Mutating a helical minibinder against ribosomal protein uS9

The starting design is an 82-residue helical minibinder that rests its second and third helices against bacterial uS9, a protein of the small ribosomal subunit. All structures and binding effects described here are computational predictions, not measurements.

Target sequence: MTQTYTYSVGKKKTASAQVRLFEGKGENMINDRKLSEYITRTDLFETVFSPLKLCKVDGSTYFTVEVEGSGEGSQAAAIAHGLAKALAEKDAGNRKVLKAAGLLTRDARKVERKKPGLKKARKSPSWSKR

Starting design: GWRELIKFAKRIISISSNSEYAKFLKSQLKLIKKSKKKKKKKYINNFYTVVKKFSRELYKKGKISKKFIKSIFRIIDRLKAA

In silico complex, binder last:
């Protein structure tokens, strides 16, 4: 049962999720429990499952996750972040979809000072005035 | 009502039984069945949400008709109003 997988780590607050993404059919597992049993809140289920669903690989890809720290909300976010990173690493097409959905963004507060005009293709205020 | 919604839920589960939504719905039904009275309403509200979302996904994929999904939503709205 030793399959190749894509490994990533997702984080949110003090929660950390070690994600292994596998090709093929298998059971999605979190801390040795089924996804459907580990998560009981619908909103957190959506958070965790959305990366696979957005990439349309929810029938051809599965994952295992070891997650720790913080509360269930932070854990779900950490898992989703790790899944998004693993999916983006596996296929560049996934990266575009996941980035558009905001699942690959880090906490923007950490490196806000991206103000040098040279980093933007144009420094024109031609974008919407408000 | 509730029995009718459960019939619809079992139908959408059977249509895509291997999907994570179907597995999650099954798990939610088990939670509702086993739950104490004071937690049951919370689990039922979660169940309504998942049924709506799963139905939308199946509708977008052409697996259920517009009439079918409208029936599900109407039953849920009626149950929530009670």

On binder helix 2, E20, Y21 and F24 gather around the target's F45, K23 forms a salt bridge with target E27, and S27, Q28 and L31 follow the target from S36 to the loop residue T40. On binder helix 3, N46, T49 and V50 surround target T42, K53 lies against target E46, and E57 pairs with the target's own K53. Each round mutates the binder and is compared with the template, the best design so far.

Round 1 combines E20L and K61F, and predicted affinity decreases sharply. In the template, E20 hydrogen-bonds to target N28 and lies against L35, F45 and F49, while K61 on helix 3 has no lasting contact. The variant cannot be placed reliably on the target. Leucine might suit those hydrophobic neighbors but cannot keep the hydrogen bond, although either mutation could be responsible.

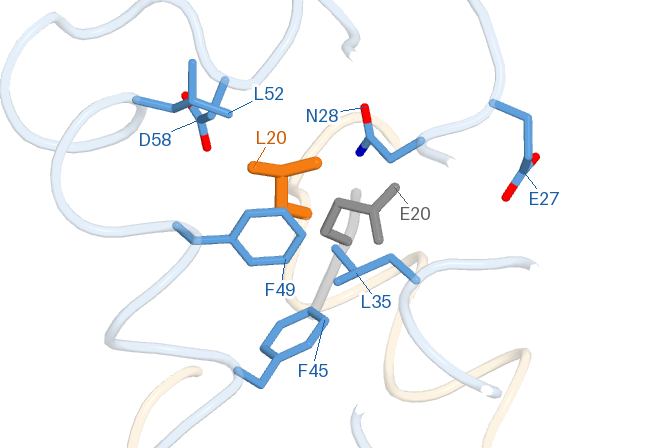
E20L beside target E27, N28, L35, F45, F49, L52 and D58, with the old side chain gray, the new one orange and target residues blue. The close-ups each come from a single predicted structure, whose polar contacts are dashed; the description keeps to bonds found in a majority of the models.

V50G, in round 2, is predicted to be beneficial. Valine presses against target T42, whereas glycine only grazes it, and binder N46 gains contact with target R41. Glycine usually costs helix stability, but removing the branched side chain may let helix 3 settle closer to the target. This variant becomes the template.

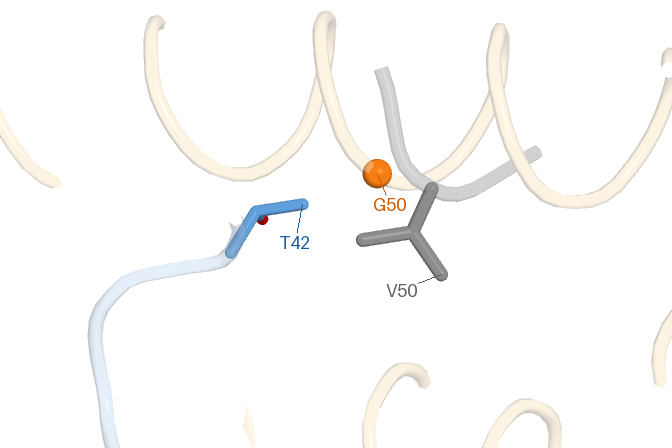
V50G next to target T42.

Round 3 tries L31R, which is predicted to be neutral. Arginine keeps leucine's contact with target T40 and adds hydrogen bonds to the backbone of S36 and E37. Exposed hydrogen bonds compete with water, which may explain why they bring no net gain. The template keeps leucine.

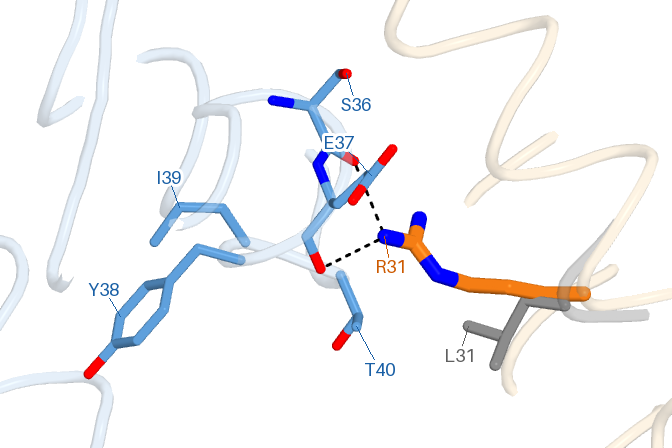
L31R with target S36, E37, Y38, I39 and T40.

In round 4, E20F is predicted to destabilize the complex severely. No dependable binding pose emerges, and this time position 20 alone is responsible. Glutamate sits near the like-charged target E27 and against L35, F45 and F49, so an aromatic ring looks attractive on paper. The result suggests that the site needs a polar tip or lacks room for the ring.

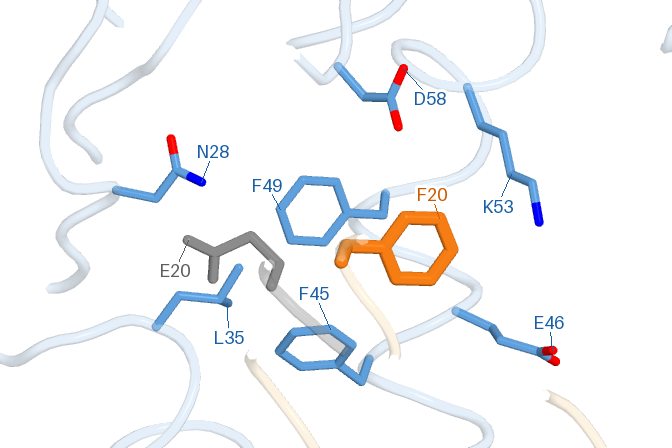
E20F among target N28, L35, F45, E46, F49, K53 and D58.

Round 5 brings F8L, L31R and T49A together, and predicted affinity increases. Position 8, on helix 1, has no stable target contact with either residue. R31 still touches target T40 and bonds to the backbone of S36, E37 and I39, while alanine keeps threonine's contact with T42. Binder K53 also ends up near target K53, a like charge. Since L31R alone made no difference, the gain probably involves the other mutations, perhaps through less bulk beside T42. All three enter the template.

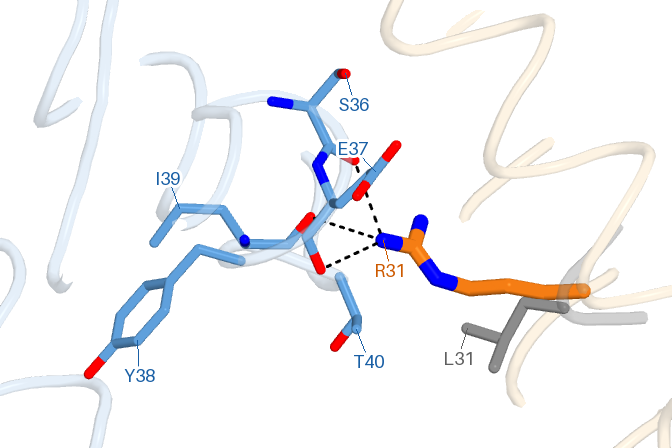
L31R alongside target S36, E37, Y38, I39 and T40.

The round 6 pair, A49K and E57L, is predicted to be harmless but no improvement. Lysine still contacts target T42, and leucine trades glutamate's salt bridge with target K53 for nonpolar contact. That target lysine loses its hydrogen bond from binder Y21, but is also no longer close to binder K53. These effects may cancel, and neither mutation is kept.

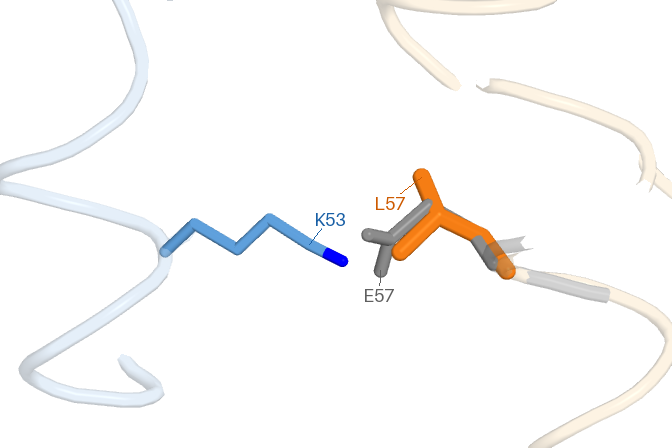
E57L next to target K53.

With E20R in round 7, predicted affinity falls steeply. Reversing the charge might be expected to turn repulsion from target E27 into attraction, yet the model finds no convincing pose. Arginine is longer than glutamate and its tip donates hydrogen bonds instead of accepting them, so it may neither fit beside L35, F45 and F49 nor reproduce the bond to N28.

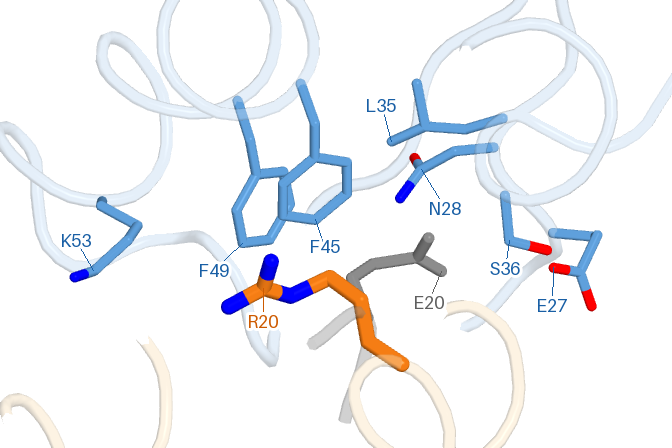
E20R laid onto the earlier design's pose, with target E27, N28, L35, S36, F45, F49 and K53.

Round 8 makes K53A, which is predicted to stabilize the complex. The binder's lysine forms a salt bridge with target E46 but also approaches target K53. Alanine has neither interaction and only brushes T42 and E46. Relief from repulsion or crowding apparently outweighs the lost salt bridge, and the template takes A53.

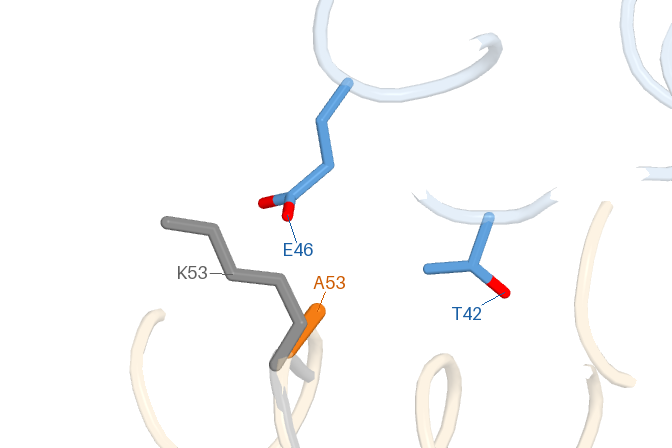
K53A facing target T42 and E46.

Y21L with K23M, in round 9, is predicted to be deleterious. Tyrosine lies against target F45, F49 and K53 and hydrogen-bonds to E46 and K53, whereas leucine retains only F45. Methionine gives up the salt bridge to target E27 and scarcely reaches S36. Binder E20 and F24 also lose contact with target L35 and S36, respectively. Helix 2 seems to loosen, though the blame cannot be divided between the mutations.

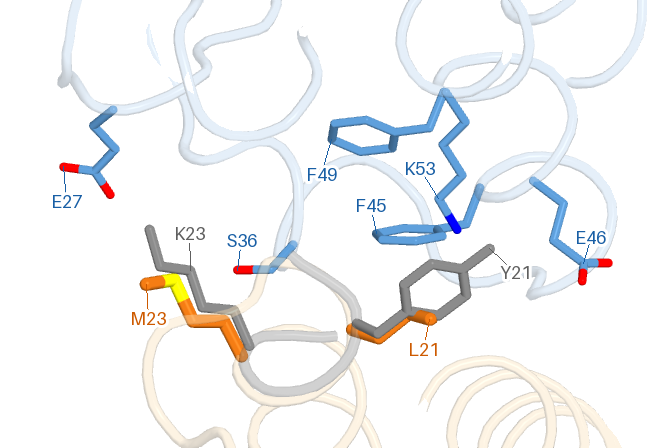
Y21L and K23M with target E27, S36, F45, E46, F49 and K53.

Round 10 introduces E20V, Y21W and A49Y, and the variant is far inferior by the score. It has no trustworthy pose to inspect. Valine cannot bond to target N28, tryptophan lacks the hydroxyl that tyrosine offers E46 and K53, and a ring at position 49 adds bulk beside T42. Any of these could matter, but the result matches the earlier losses on replacing E20.

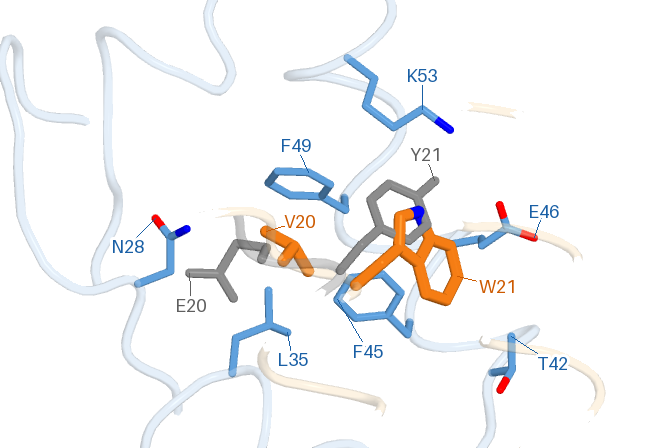
E20V and Y21W laid onto the earlier design's pose, with target N28, L35, T42, F45, E46, F49 and K53.

In round 11, S27V and E57Y are together predicted to be helpful. Valine stays against target S36 without serine's hydrogen bonds. Tyrosine replaces the salt bridge to target K53 with packing and reaches a hydrogen bond to D58, which leucine did not offer. Binder N46 gains bonds to the side chain and backbone of target T42, while binder Q28 loses its bond to the T40 backbone and R31 loses those to S36 and E37. A firmer hold by helix 3 may outweigh the losses on helix 2. Both mutations are carried forward.

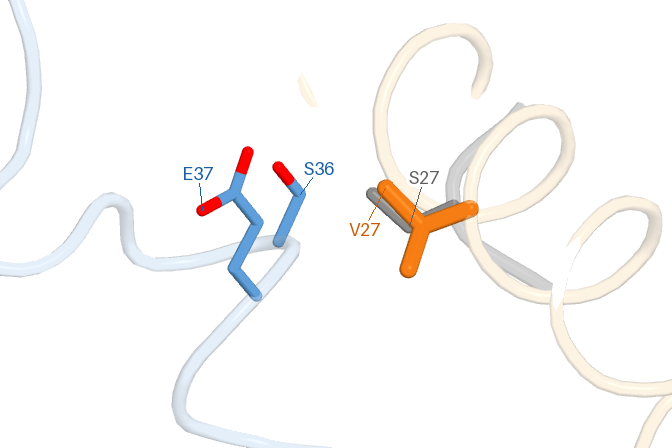
S27V beside target S36 and E37.

Predicted affinity increases in round 12, with S16A and E20D. Position 16 lies in a binder loop and has no persistent target contact before or after. Aspartate keeps the hydrogen bond to target N28, the contacts with L35 and F45 and the proximity to E27, but no longer reaches F49. Unlike the earlier replacements at position 20, it preserves the carboxylate, which plausibly explains why it is tolerated. The contacts do not explain the gain itself. The pair joins the template.

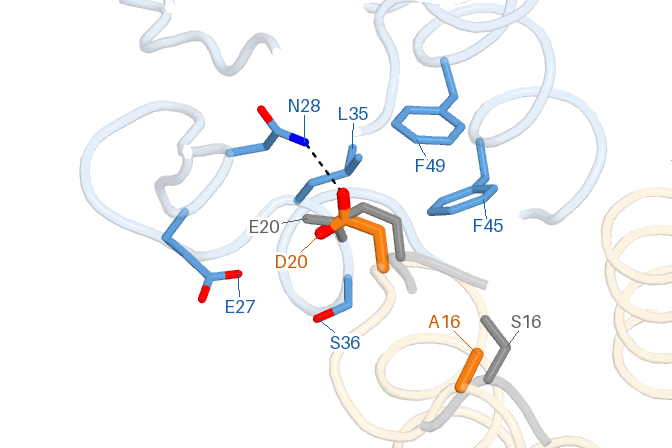
E20D and S16A with target E27, N28, L35, S36, F45 and F49.

Round 13 tests I72V, and predicted affinity is essentially unchanged. This helix 4 position stays out of contact with the target, and trimming a methyl group there seems to matter little. The template retains isoleucine.

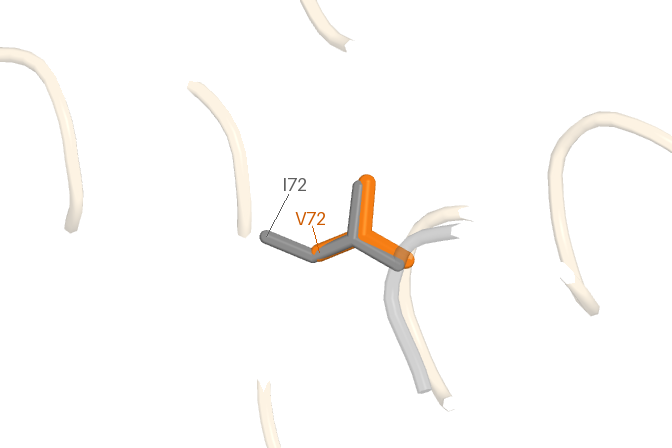
I72V, with no target residue close enough to be drawn.

N18E, D20E and N45R make up round 14, and the set is predicted to be neutral. Binder positions 18, in a loop, and 45, on helix 3, form no lasting target contacts either way. The restored glutamate bonds to target N28 and regains F49. Either acid therefore appears acceptable at position 20, which cautions against crediting round 12 to aspartate alone. The template stays as it is.

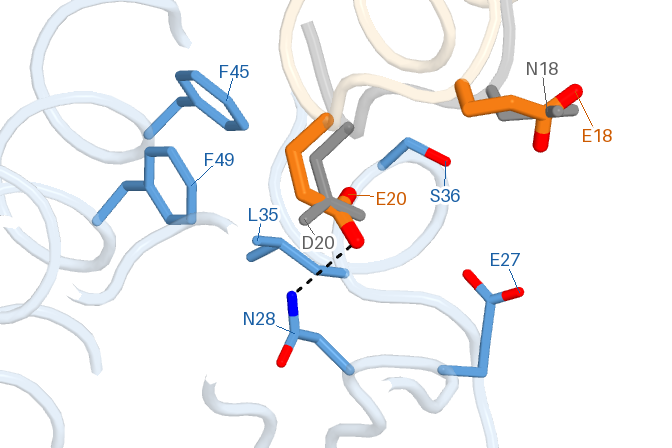
D20E and N18E with target E27, N28, L35, S36, F45 and F49.

Round 15 applies F24T, Q28G and G50Q, which are predicted to be very harmful. No credible pose remains. Threonine is too small to replace a ring spanning target S36, T40, T42 and F45. Q28 only skims target I39 and T40, but glycine could weaken helix 2. Glutamine adds bulk where the G50 backbone hydrogen-bonds to target T42. Each is a plausible cause, and none is isolated.

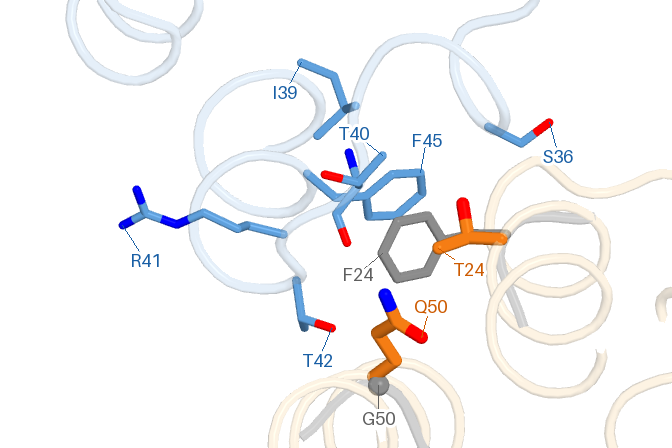
F24T and G50Q laid onto the earlier design's pose, with target S36, I39, T40, R41, T42 and F45.

K30R, in round 16, leaves predicted affinity about where it was. Although position 30 is on helix 2, neither residue engages the target consistently, and the charge is conserved. The mutation is not adopted.

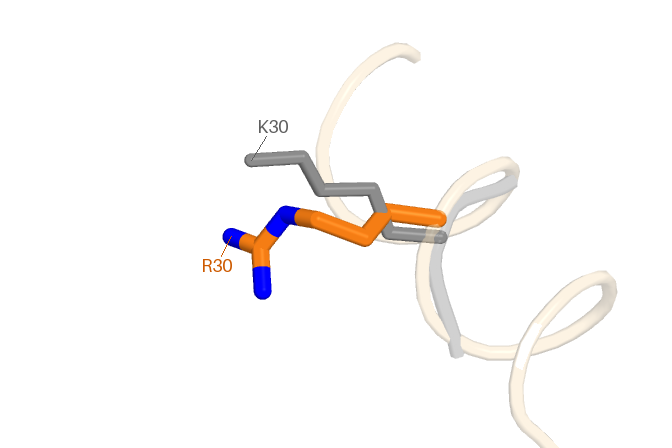
K30R, with no target residue near enough to be shown.

In round 17, K7R is predicted to be neutral. It swaps one positive side chain for another on helix 1, without a stable target contact in either case, and the template keeps lysine.

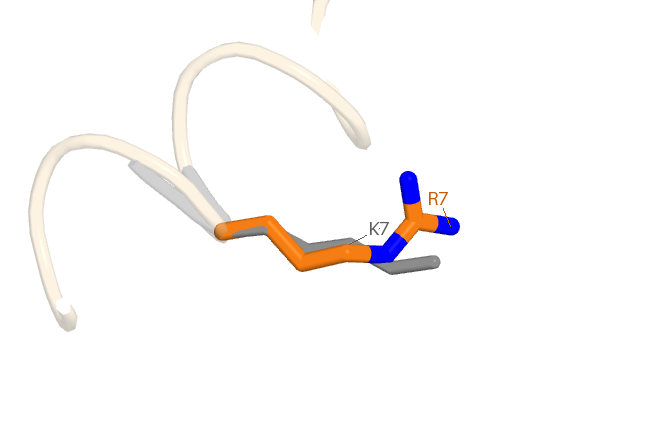
K7R, with no target residue within drawing range.

The best design overall is the round 12 template, carrying F8L, S16A, E20D, S27V, L31R, T49A, V50G, K53A and E57Y. Its predicted affinity is far higher than that of the starting design, and its interface is modelled with confidence.

Final design: GWRELIKLAKRIISIASNSDYAKFLKVQLKRIKKSKKKKKKKYINNFYAGVKAFSRYLYKKGKISKKFIKSIFRIIDRLKAA

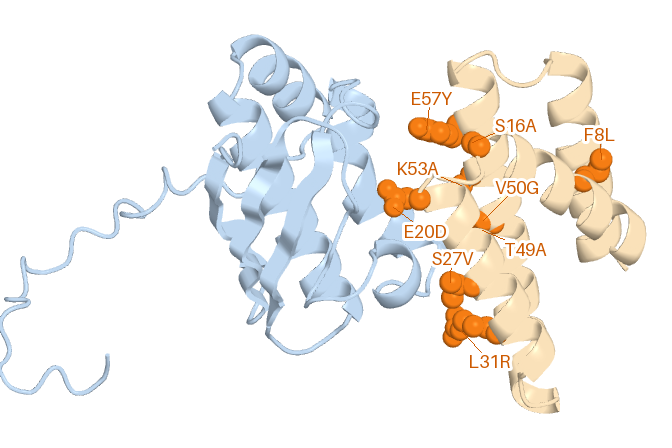
The whole final complex, with the target pale blue, the binder pale orange and side chains that differ from the start as orange spheres.

On helix 2, the predictions favor an acid at position 20, aspartate or glutamate, able to bond to target N28 despite nearby E27. Hydrophobic or positive replacements are best avoided there. They also favor keeping Y21, whose ring covers target F45 and F49 and whose hydroxyl reaches E46 and K53, along with K23 opposite target E27 and F24 across S36, T40, T42 and F45. The evidence for these three comes only from combined mutations. Position 31 can meet target T40 with leucine or arginine.

On helix 3, the predictions favor a close approach to the target's T40 to T42 stretch, with N46 supplying hydrogen bonds, glycine at 50 and alanine at 53. Valine at 50 and lysine at 53 both do less well, while position 49 accepts alanine and, in one pairing, lysine. Tyrosine at 57, introduced with V27, suits target K53 and D58, and binder K61 adds a salt bridge to D58. Conservative swaps away from the interface offer little, and a hydrogen bond or salt bridge is no guarantee of higher predicted affinity.